Scientist: Which surface does the binder cover? The target is a putative pterin-4-alpha-carbinolamine dehydratase from Zhouia amylolytica, and the binder is an antibody Fv.

Target: MSILSEDLIKIKLQELEYWDYIDGALHTSLDFKSFRDAFAMMTRIAFEAEAQNHHPDWSNVYNNLSIKLFTHDAGGVTEKDIKMATSIENIIKGE

Starting design: VH: DVQLQESGPSLVKPSQTLSLTCSVTGDSRHVAAQSWIRKFPGNRLEYMGYVSNFRRTYYNPSLKSRISITRDTSKNQYYLDLNSVTTEDTATYYCANKRLSYWGQGTLVTVSA VL: DIVLTQSPATLSVTPGNSVSLSCRASQSVSSLLHWYQQKSHESPRLLIKYAEVLESGIPSRFRGRGRGTRFRLSINSVETEDFGMYFCQQDKTTPYTFGGGTKLEIK

Computed backbone of the complex, before any changes:
């Protein structure tokens, strides 16, 4: 499992509207209409994270969900992070 | 489908602040980060900056501290403020998504006394 | 800043013929170069992303090639709807920049 170069990360992120590459990790912040909606989204993401065996570093305050993706074992962003970010983006878009 | 539309004044006086709104309609889930681009007379395009979904901003250094790009996710609106304008800021202003695949129609802003 | 130099500035062509437009970067942009078409009184339209990938809905007569500092946009069998301005754009290195454009016009 290898760390992706910044150039390759930028290419991969061009198809992802929600994600930024910041300080060596992928980041997004989502605002929902309610806590209920935020928690429901977290639940959907949790099932996907378990299916991929790749779990986000995330936090939720009321209607906001902040998500950080990083591969600790590799010490950087890997294809696992891009795959998870893509899956989350698809969930957000209703795909 | 998603649509972006710029709105704001078409005429601004020198030294004032140019303020534009980008409204996103349709399937707004396809626009999370938003960019502003302007086209000067003579067909020169300039990437002005963006605001991301993580509330990060990027501003073109040529605009330095004059530019502010903000968002209101509850309204699906994004805002451009450009301070202390001069006649050199006369241009057509476009809003677009992150990968510049969806563009608004553009709005011509003239800066003159 | 990465300067993108497009050539020629104007290209006159008879419909049905093929053309090729050039974009040269002052330093490597890898594959992070994109092509846009802008017709008179319209907004720019994304044609080619990542140097060589056709955007959905764009006719297959458009083709992009290149990597690093040299890029080309080809249009096979130009149609009357293809006339207008063509811009390259890079987003590898901030500030993101556009080329000066090539005007494709009827001969």
């Amino acid at each position: 499992m290898s760390i992706l170069s910044e150039d390759l990360i930028k290419i991969k992120l061009q198809e992802l509207e929600y994600w930024d590459y910041i300080d060596g990790a992928l980041h997004t912040s989502l605002d929902f209409k309610s806590f209920r909606d935020a928690f429901a989204m977290m639940t959907r993401i949790a099932f996907e994270a378990e299916a991929q065996n790749h779990h986000p570093d995330w936090s939720n305050v009321y209607n906001n969900l902040s998500i950080k993706l990083f591969t600790h074992d590799a010490g950087g962003v890997t294809e696992k992070d891009i795959k998870m970010a893509t899956s989350i983006e698809n969930i957000i878009k209703g795909e | 489908d998603v649509q972006l539309q710029e709105s704001g004044p078409s005429l601004v006086k020198p030294s004032q602040t140019l303020s534009l709104t980008c409204s996103v309609t349709g399937d707004s889930r396809h626009v999370a980060a938003q960019s502003w681009i302007r086209k000067f007379p003579g067909n020169r395009l300039e990437y002005m900056g963006y605001v991301s979904n993580f509330r990060r901003t990027y501003y073109n250094p040529s605009l330095k501290s004059r530019i502010s790009i903000t968002r209101d996710t509850s309204k699906n609106q994004y805002y451009l403020d450009l301070n202390s304008v001069t006649t050199e800021d006369t241009a057509t202003y476009y809003c677009a998504n992150k990968r510049l695949s969806y563009w608004g129609q553009g709005t011509l802003v003239t800066v003159s006394a | 800043d990465i300067v993108l130099t497009q050539s020629p500035a104007t290209l006159s062509v008879t419909p049905g013929n093929s053309v090729s437009l050039s974009c040269r970067a002052s330093q490597s942009v890898s594959s992070l170069l994109h092509w846009y078409q802008q017709k008179s009184h319209e907004s720019p339209r994304l044609l080619i992303k990542y140097a060589e990938v056709l955007e959905s809905g764009i006719p297959s007569r458009f083709r992009g090639r290149g990597r690093g500092t040299r890029f080309r946009l080809s249009i096979n069998s130009v149609e009357t709807e293809d006339f207008g301005m063509y811009f390259c754009q890079q987003d590898k290195t901030t500030p993101y920049t556009f080329g000066g454009g090539t005007k494709l016009e009827i001969k």

Colleague: It covers an N-terminal helix, the loop after it, neighboring strands and the end of the C-terminal helix. H: and L: mark the binder's heavy and light chains, target residues have no prefix, and numbering is sequential along each chain. However believable, these structures and binding effects are computed, not measured.

Scientist: With the starting design as the reference, is H:Phe54Thr an upgrade for binding?

Colleague: Yes, a predicted upgrade. In CDR-H2, phenylalanine lies against Ile22 and the His27–Ser29 strand. Threonine keeps His27 and Thr28 and adds a hydrogen bond to Asp20, so a small polar group may suit this spot, though the pose also shifts. This becomes the reference.

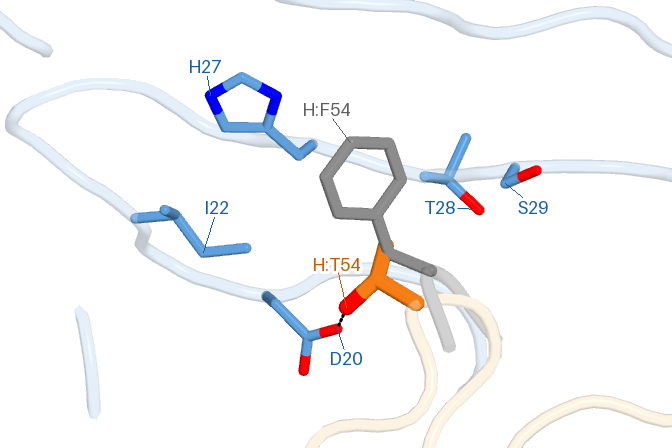
H:Phe54Thr near Asp20, Ile22, His27 and Thr28, with the old side chain gray, the new orange and target residues blue. These views use one predicted model apiece and draw its polar contacts as dashes; the text goes by what most predictions agree on, which may be fewer bonds.

Scientist: Does H:His30Phe/H:Thr54Glu/H:Lys98Phe improve binding?

Colleague: No, it's a large predicted regression. In a shifted pose, H:Phe30 in CDR-H1 packs only on Tyr18, losing histidine's hold on Leu30–Phe32. Glutamate gives up the bond to Asp20, which may repel it. H:Phe98 in CDR-H3 cannot replace lysine's hydrogen bonds to the Leu13 and Leu16 backbone. The blame can't be separated.

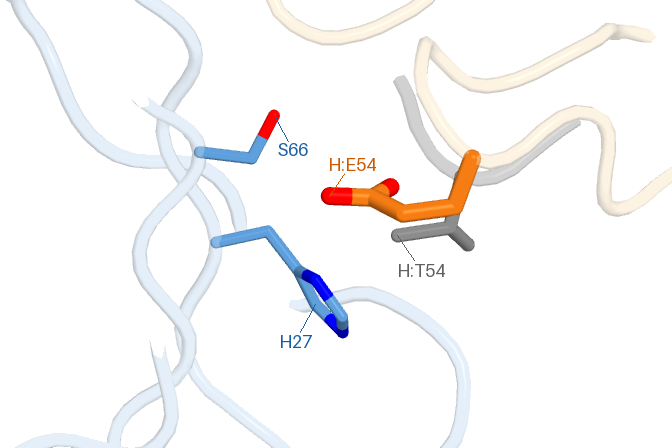
H:Thr54Glu near His27 and Ser66, with the old binder laid onto the new pose.

Scientist: Suppose I order H:His30Phe/H:Ser52Leu. Better or worse than the reference?

Colleague: Far better, by prediction. Here H:Phe30 packs against Tyr18, Leu30, Asp31, Phe32 and Ile92, a largely hydrophobic patch. H:Leu52 trades serine's hydrogen bond to Asp20 for packing on Asp20 and Ile22. The pose shifts, and H:Lys98 now pairs with Asp20, H:Arg56 with Asp23. Both mutations carry forward, with neither credited alone.

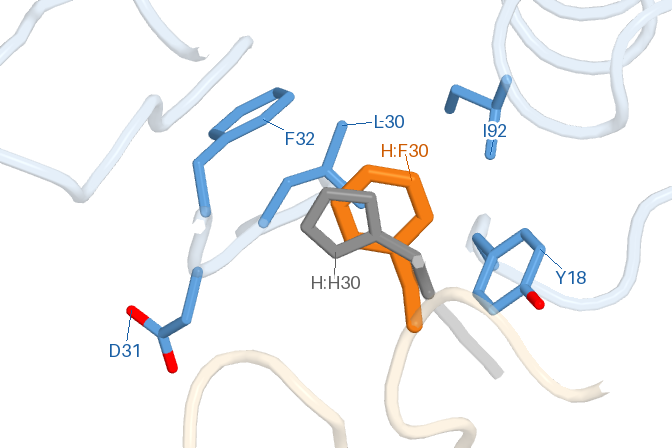
H:His30Phe among Tyr18, Leu30, Asp31, Phe32 and Ile92.

Scientist: Is L:Leu32His an upgrade?

Colleague: No, a predicted downgrade. Like leucine, this CDR-L1 histidine rests on Asp7 and Lys10 of the helix, and it adds a hydrogen bond to Asp7. But L:Asp91 loses its backbone bond to Lys10 and L:Lys92 its packing on Asp7, which may outweigh the gain.

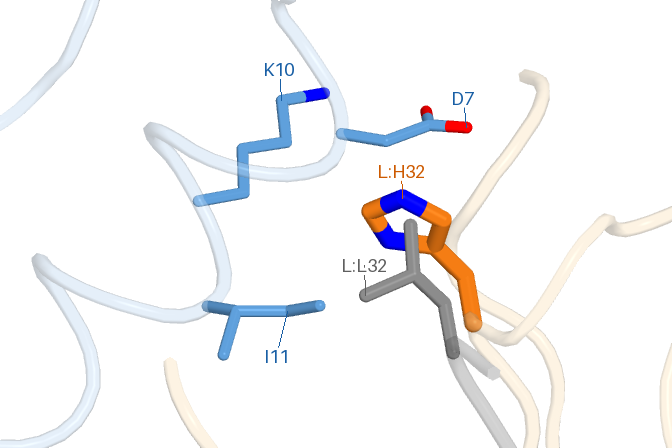
L:Leu32His beside Asp7, Lys10 and Ile11.

Scientist: Does H:Arg99Pro/L:Tyr50Trp represent an improvement?

Colleague: No, the models show a steep regression. H:Arg99 in CDR-H3 hydrogen-bonds to the backbone of Leu13, Leu16 and Trp19; proline has no donor and only grazes Gln14. Tryptophan in CDR-L2 still covers Ile11 and Gln14, exchanging a bond to Lys10 for one to Gln14. I suspect the lost arginine, but it isn't isolated.

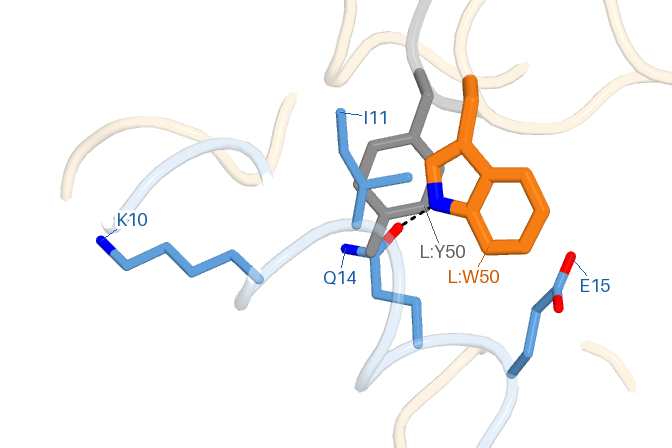
L:Tyr50Trp against Lys10, Ile11, Gln14 and Glu15.

Scientist: If I order H:Ser28Glu/H:Arg55Tyr, should I expect better or worse binding?

Colleague: Much worse, as modelled. Serine only brushes Tyr18, and glutamate finds no lasting partner. Tyrosine forfeits arginine's salt bridge to Asp31. The pose also moves, taking H:Phe30 off Tyr18 and Leu30, so the cost may extend beyond the mutated sites.

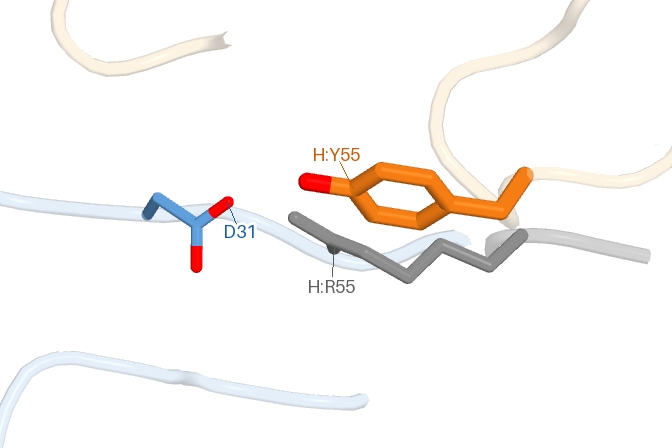
H:Arg55Tyr near Asp31.

Scientist: Would L:Tyr50Phe be an upgrade?

Colleague: No, it's predicted to be a sideways move. Removing the hydroxyl ends the hydrogen bond to Lys10's backbone, but the ring packs on Lys10, Ile11 and Gln14. That packing seems to matter more. The reference keeps tyrosine.

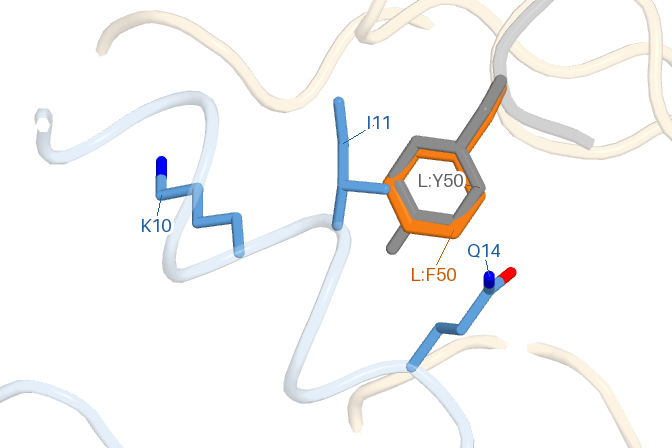
L:Tyr50Phe against Lys10, Ile11 and Gln14.

Scientist: Is there an improvement with H:Arg56His?

Colleague: No, computed binding is neither better nor worse. The salt bridge to Asp23 goes, while histidine and H:Thr54 both settle against Ile22. Packing may compensate for the charge pair. Arginine stays.

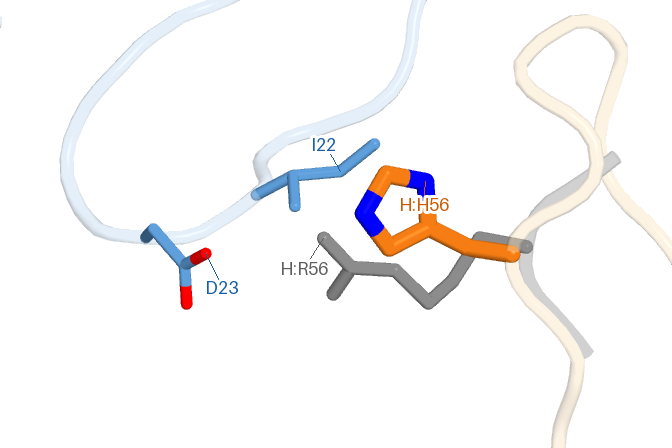
H:Arg56His beside Ile22 and Asp23.

Scientist: I'm weighing H:Arg29Lys/H:Lys98His/L:Tyr96Trp. Better or worse?

Colleague: Neither, it's predicted to be about the same. H:Lys29 reaches the backbone of Lys93 and Glu95, where arginine only skims Ile92. Histidine loses the salt bridge to Asp20, but H:Arg99 takes it up, perhaps cushioning the loss. L:96 has little contact either way. Nothing carries forward.

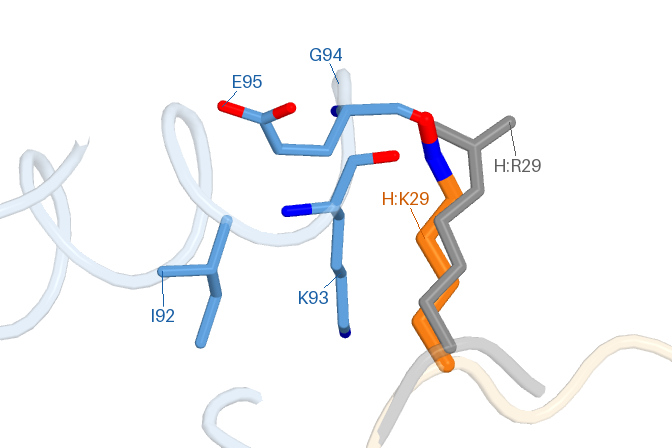
H:Arg29Lys near Ile92, Lys93, Gly94 and Glu95.

Scientist: Is H:Phe30Arg/H:Asn53Leu/H:Thr54Asn an upgrade?

Colleague: No, a major predicted downgrade. Arginine leaves the hydrophobic patch and pairs with Glu95, close to the like-charged Lys93. Leucine packs on Tyr18 but cannot make asparagine's hydrogen bonds to Thr28 and the Tyr18 and Ser29 backbone. H:Asn54 loses threonine's packing on Thr28 and Ser29. Any of these could contribute.

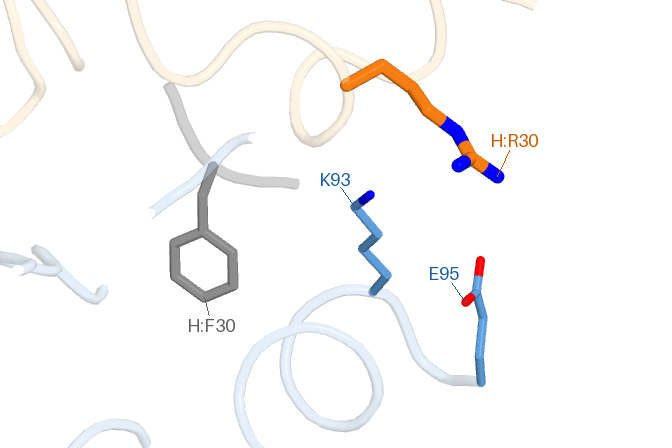
H:Phe30Arg near Lys93 and Glu95, with the old binder laid onto the new pose.

Scientist: Does L:Asp91Gln improve binding?

Colleague: No, it's a computed regression. This CDR-L3 residue's backbone bond switches from Lys10 to Gln14, and in the shifted pose H:Phe30 leaves Tyr18 and Leu30. Aspartate may help keep the binder aligned, though the contacts don't show how.

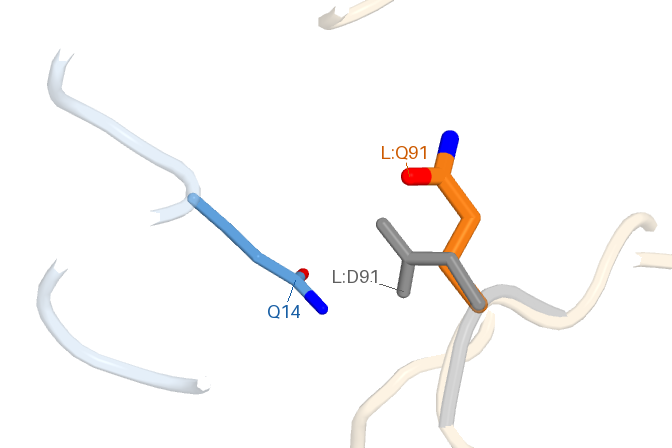
L:Asp91Gln near Gln14, with the old binder laid onto the new pose.

Scientist: Would ordering H:Asn53Ser get me better or worse binding?

Colleague: About the same, the predictions say. The shorter serine drops the bonds to Tyr18 and Thr28 but keeps the packing and backbone bond at Ser29, which may be enough. The reference retains asparagine.

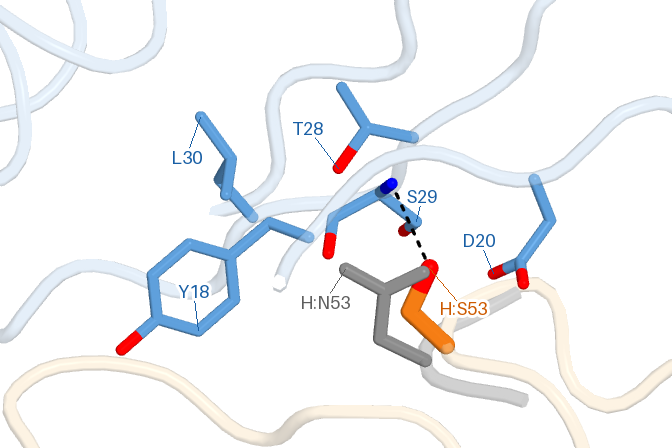
H:Asn53Ser near Tyr18, Thr28 and Ser29.

Scientist: Is L:Lys49Ile an upgrade?

Colleague: No, it's modelled as a downgrade. This framework lysine forms a salt bridge with Glu15, whereas uncharged isoleucine hardly reaches Gln14. H:Arg99 also exchanges its backbone partners Leu13, Leu16 and Trp19 for Gln14, so the lysine may help position CDR-H3.

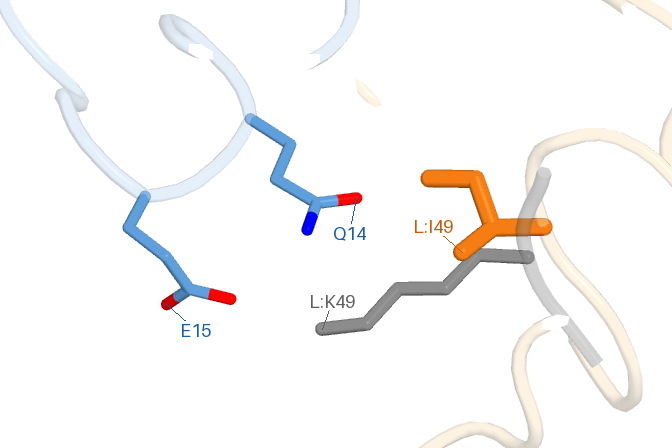
L:Lys49Ile near Gln14 and Glu15.

Scientist: Does H:Val31Ala/H:Asn53Tyr/L:Asp91Glu bring an improvement?

Colleague: No, a large regression is expected. Alanine loses valine's faint touch on Tyr18. Tyrosine replaces asparagine's hydrogen bonds with packing on Tyr18 and Leu30, and glutamate loses the backbone bond to Lys10. The pose shifts, parting H:Leu52 from Ile22 and H:Lys98 from Asp20. Added bulk may be responsible, but no mutation is isolated.

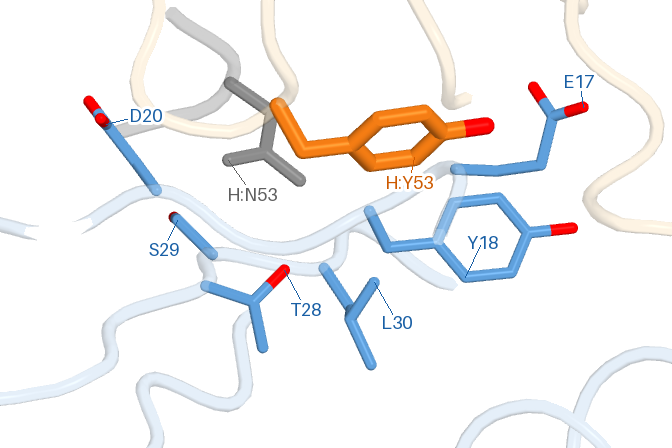
H:Asn53Tyr near Tyr18, Thr28, Ser29 and Leu30.

Scientist: And if I order H:Val31Ser/H:Ala33Ser/H:Gln34Arg, better or worse?

Colleague: Better; predicted binding improves. In CDR-H1, H:Ser31 stays as marginal as valine. H:Ser33 hydrogen-bonds to Asp20, which alanine scarcely meets, and H:Arg34 forms a salt bridge with Glu17, where glutamine has no stable contact. Partnering those acids plausibly explains the gain. All three carry forward together.

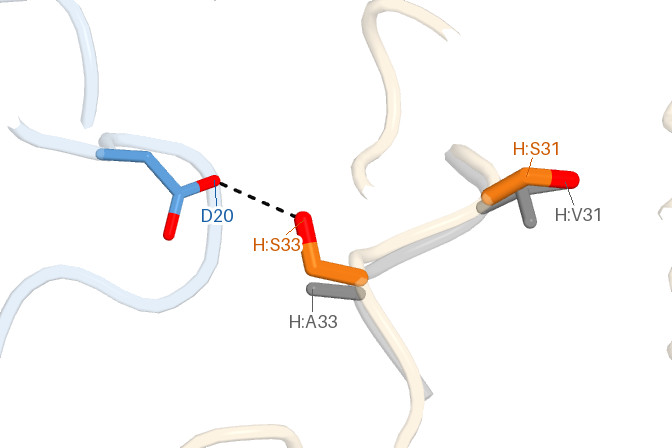
H:Ala33Ser and H:Val31Ser near Asp20.

Scientist: Which design comes out best overall?

Colleague: That candidate, with a confidently modelled interface and far better predicted binding than the start.

Final design: VH: DVQLQESGPSLVKPSQTLSLTCSVTGDSRFSASRSWIRKFPGNRLEYMGYVLNTRRTYYNPSLKSRISITRDTSKNQYYLDLNSVTTEDTATYYCANKRLSYWGQGTLVTVSA VL: DIVLTQSPATLSVTPGNSVSLSCRASQSVSSLLHWYQQKSHESPRLLIKYAEVLESGIPSRFRGRGRGTRFRLSINSVETEDFGMYFCQQDKTTPYTFGGGTKLEIK

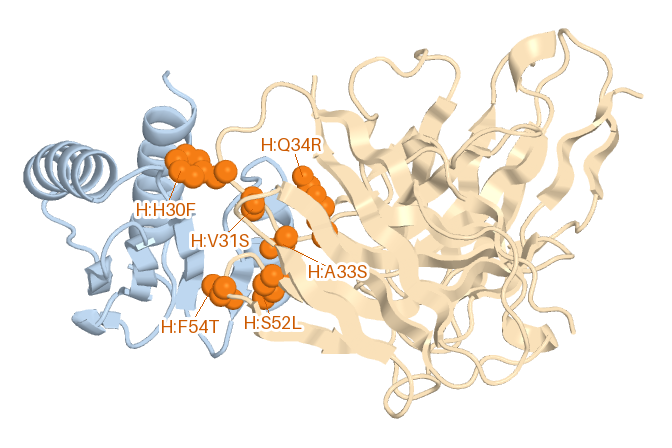
The final complex, with the target pale blue, the binder pale orange and side chains that differ from the start as orange spheres.

Scientist: So what does this target want from a binder?

Colleague: The predictions favor hydrophobic packing with polar partners alongside. They pair phenylalanine at H:30, on the patch around Tyr18 and Phe32, with leucine at H:52, against Ile22. Small polar residues suit H:53 and H:54 along the strand. The acidic stretch takes L:Lys49 at Glu15, H:Arg34 at Glu17, and H:Ser33 and H:Lys98 at Asp20, while H:Arg99 donates hydrogen bonds to the backbone nearby. On the helix, they favor tyrosine or phenylalanine at L:50, leucine at L:32 and aspartate at L:91.

They argue against removing the charge at L:49 or lengthening L:91 and, less certainly because those mutations come in groups, against bulk at H:53, glutamate at H:54 or proline at H:99. A new hydrogen bond is no sure gain if it unsettles the contacts around it.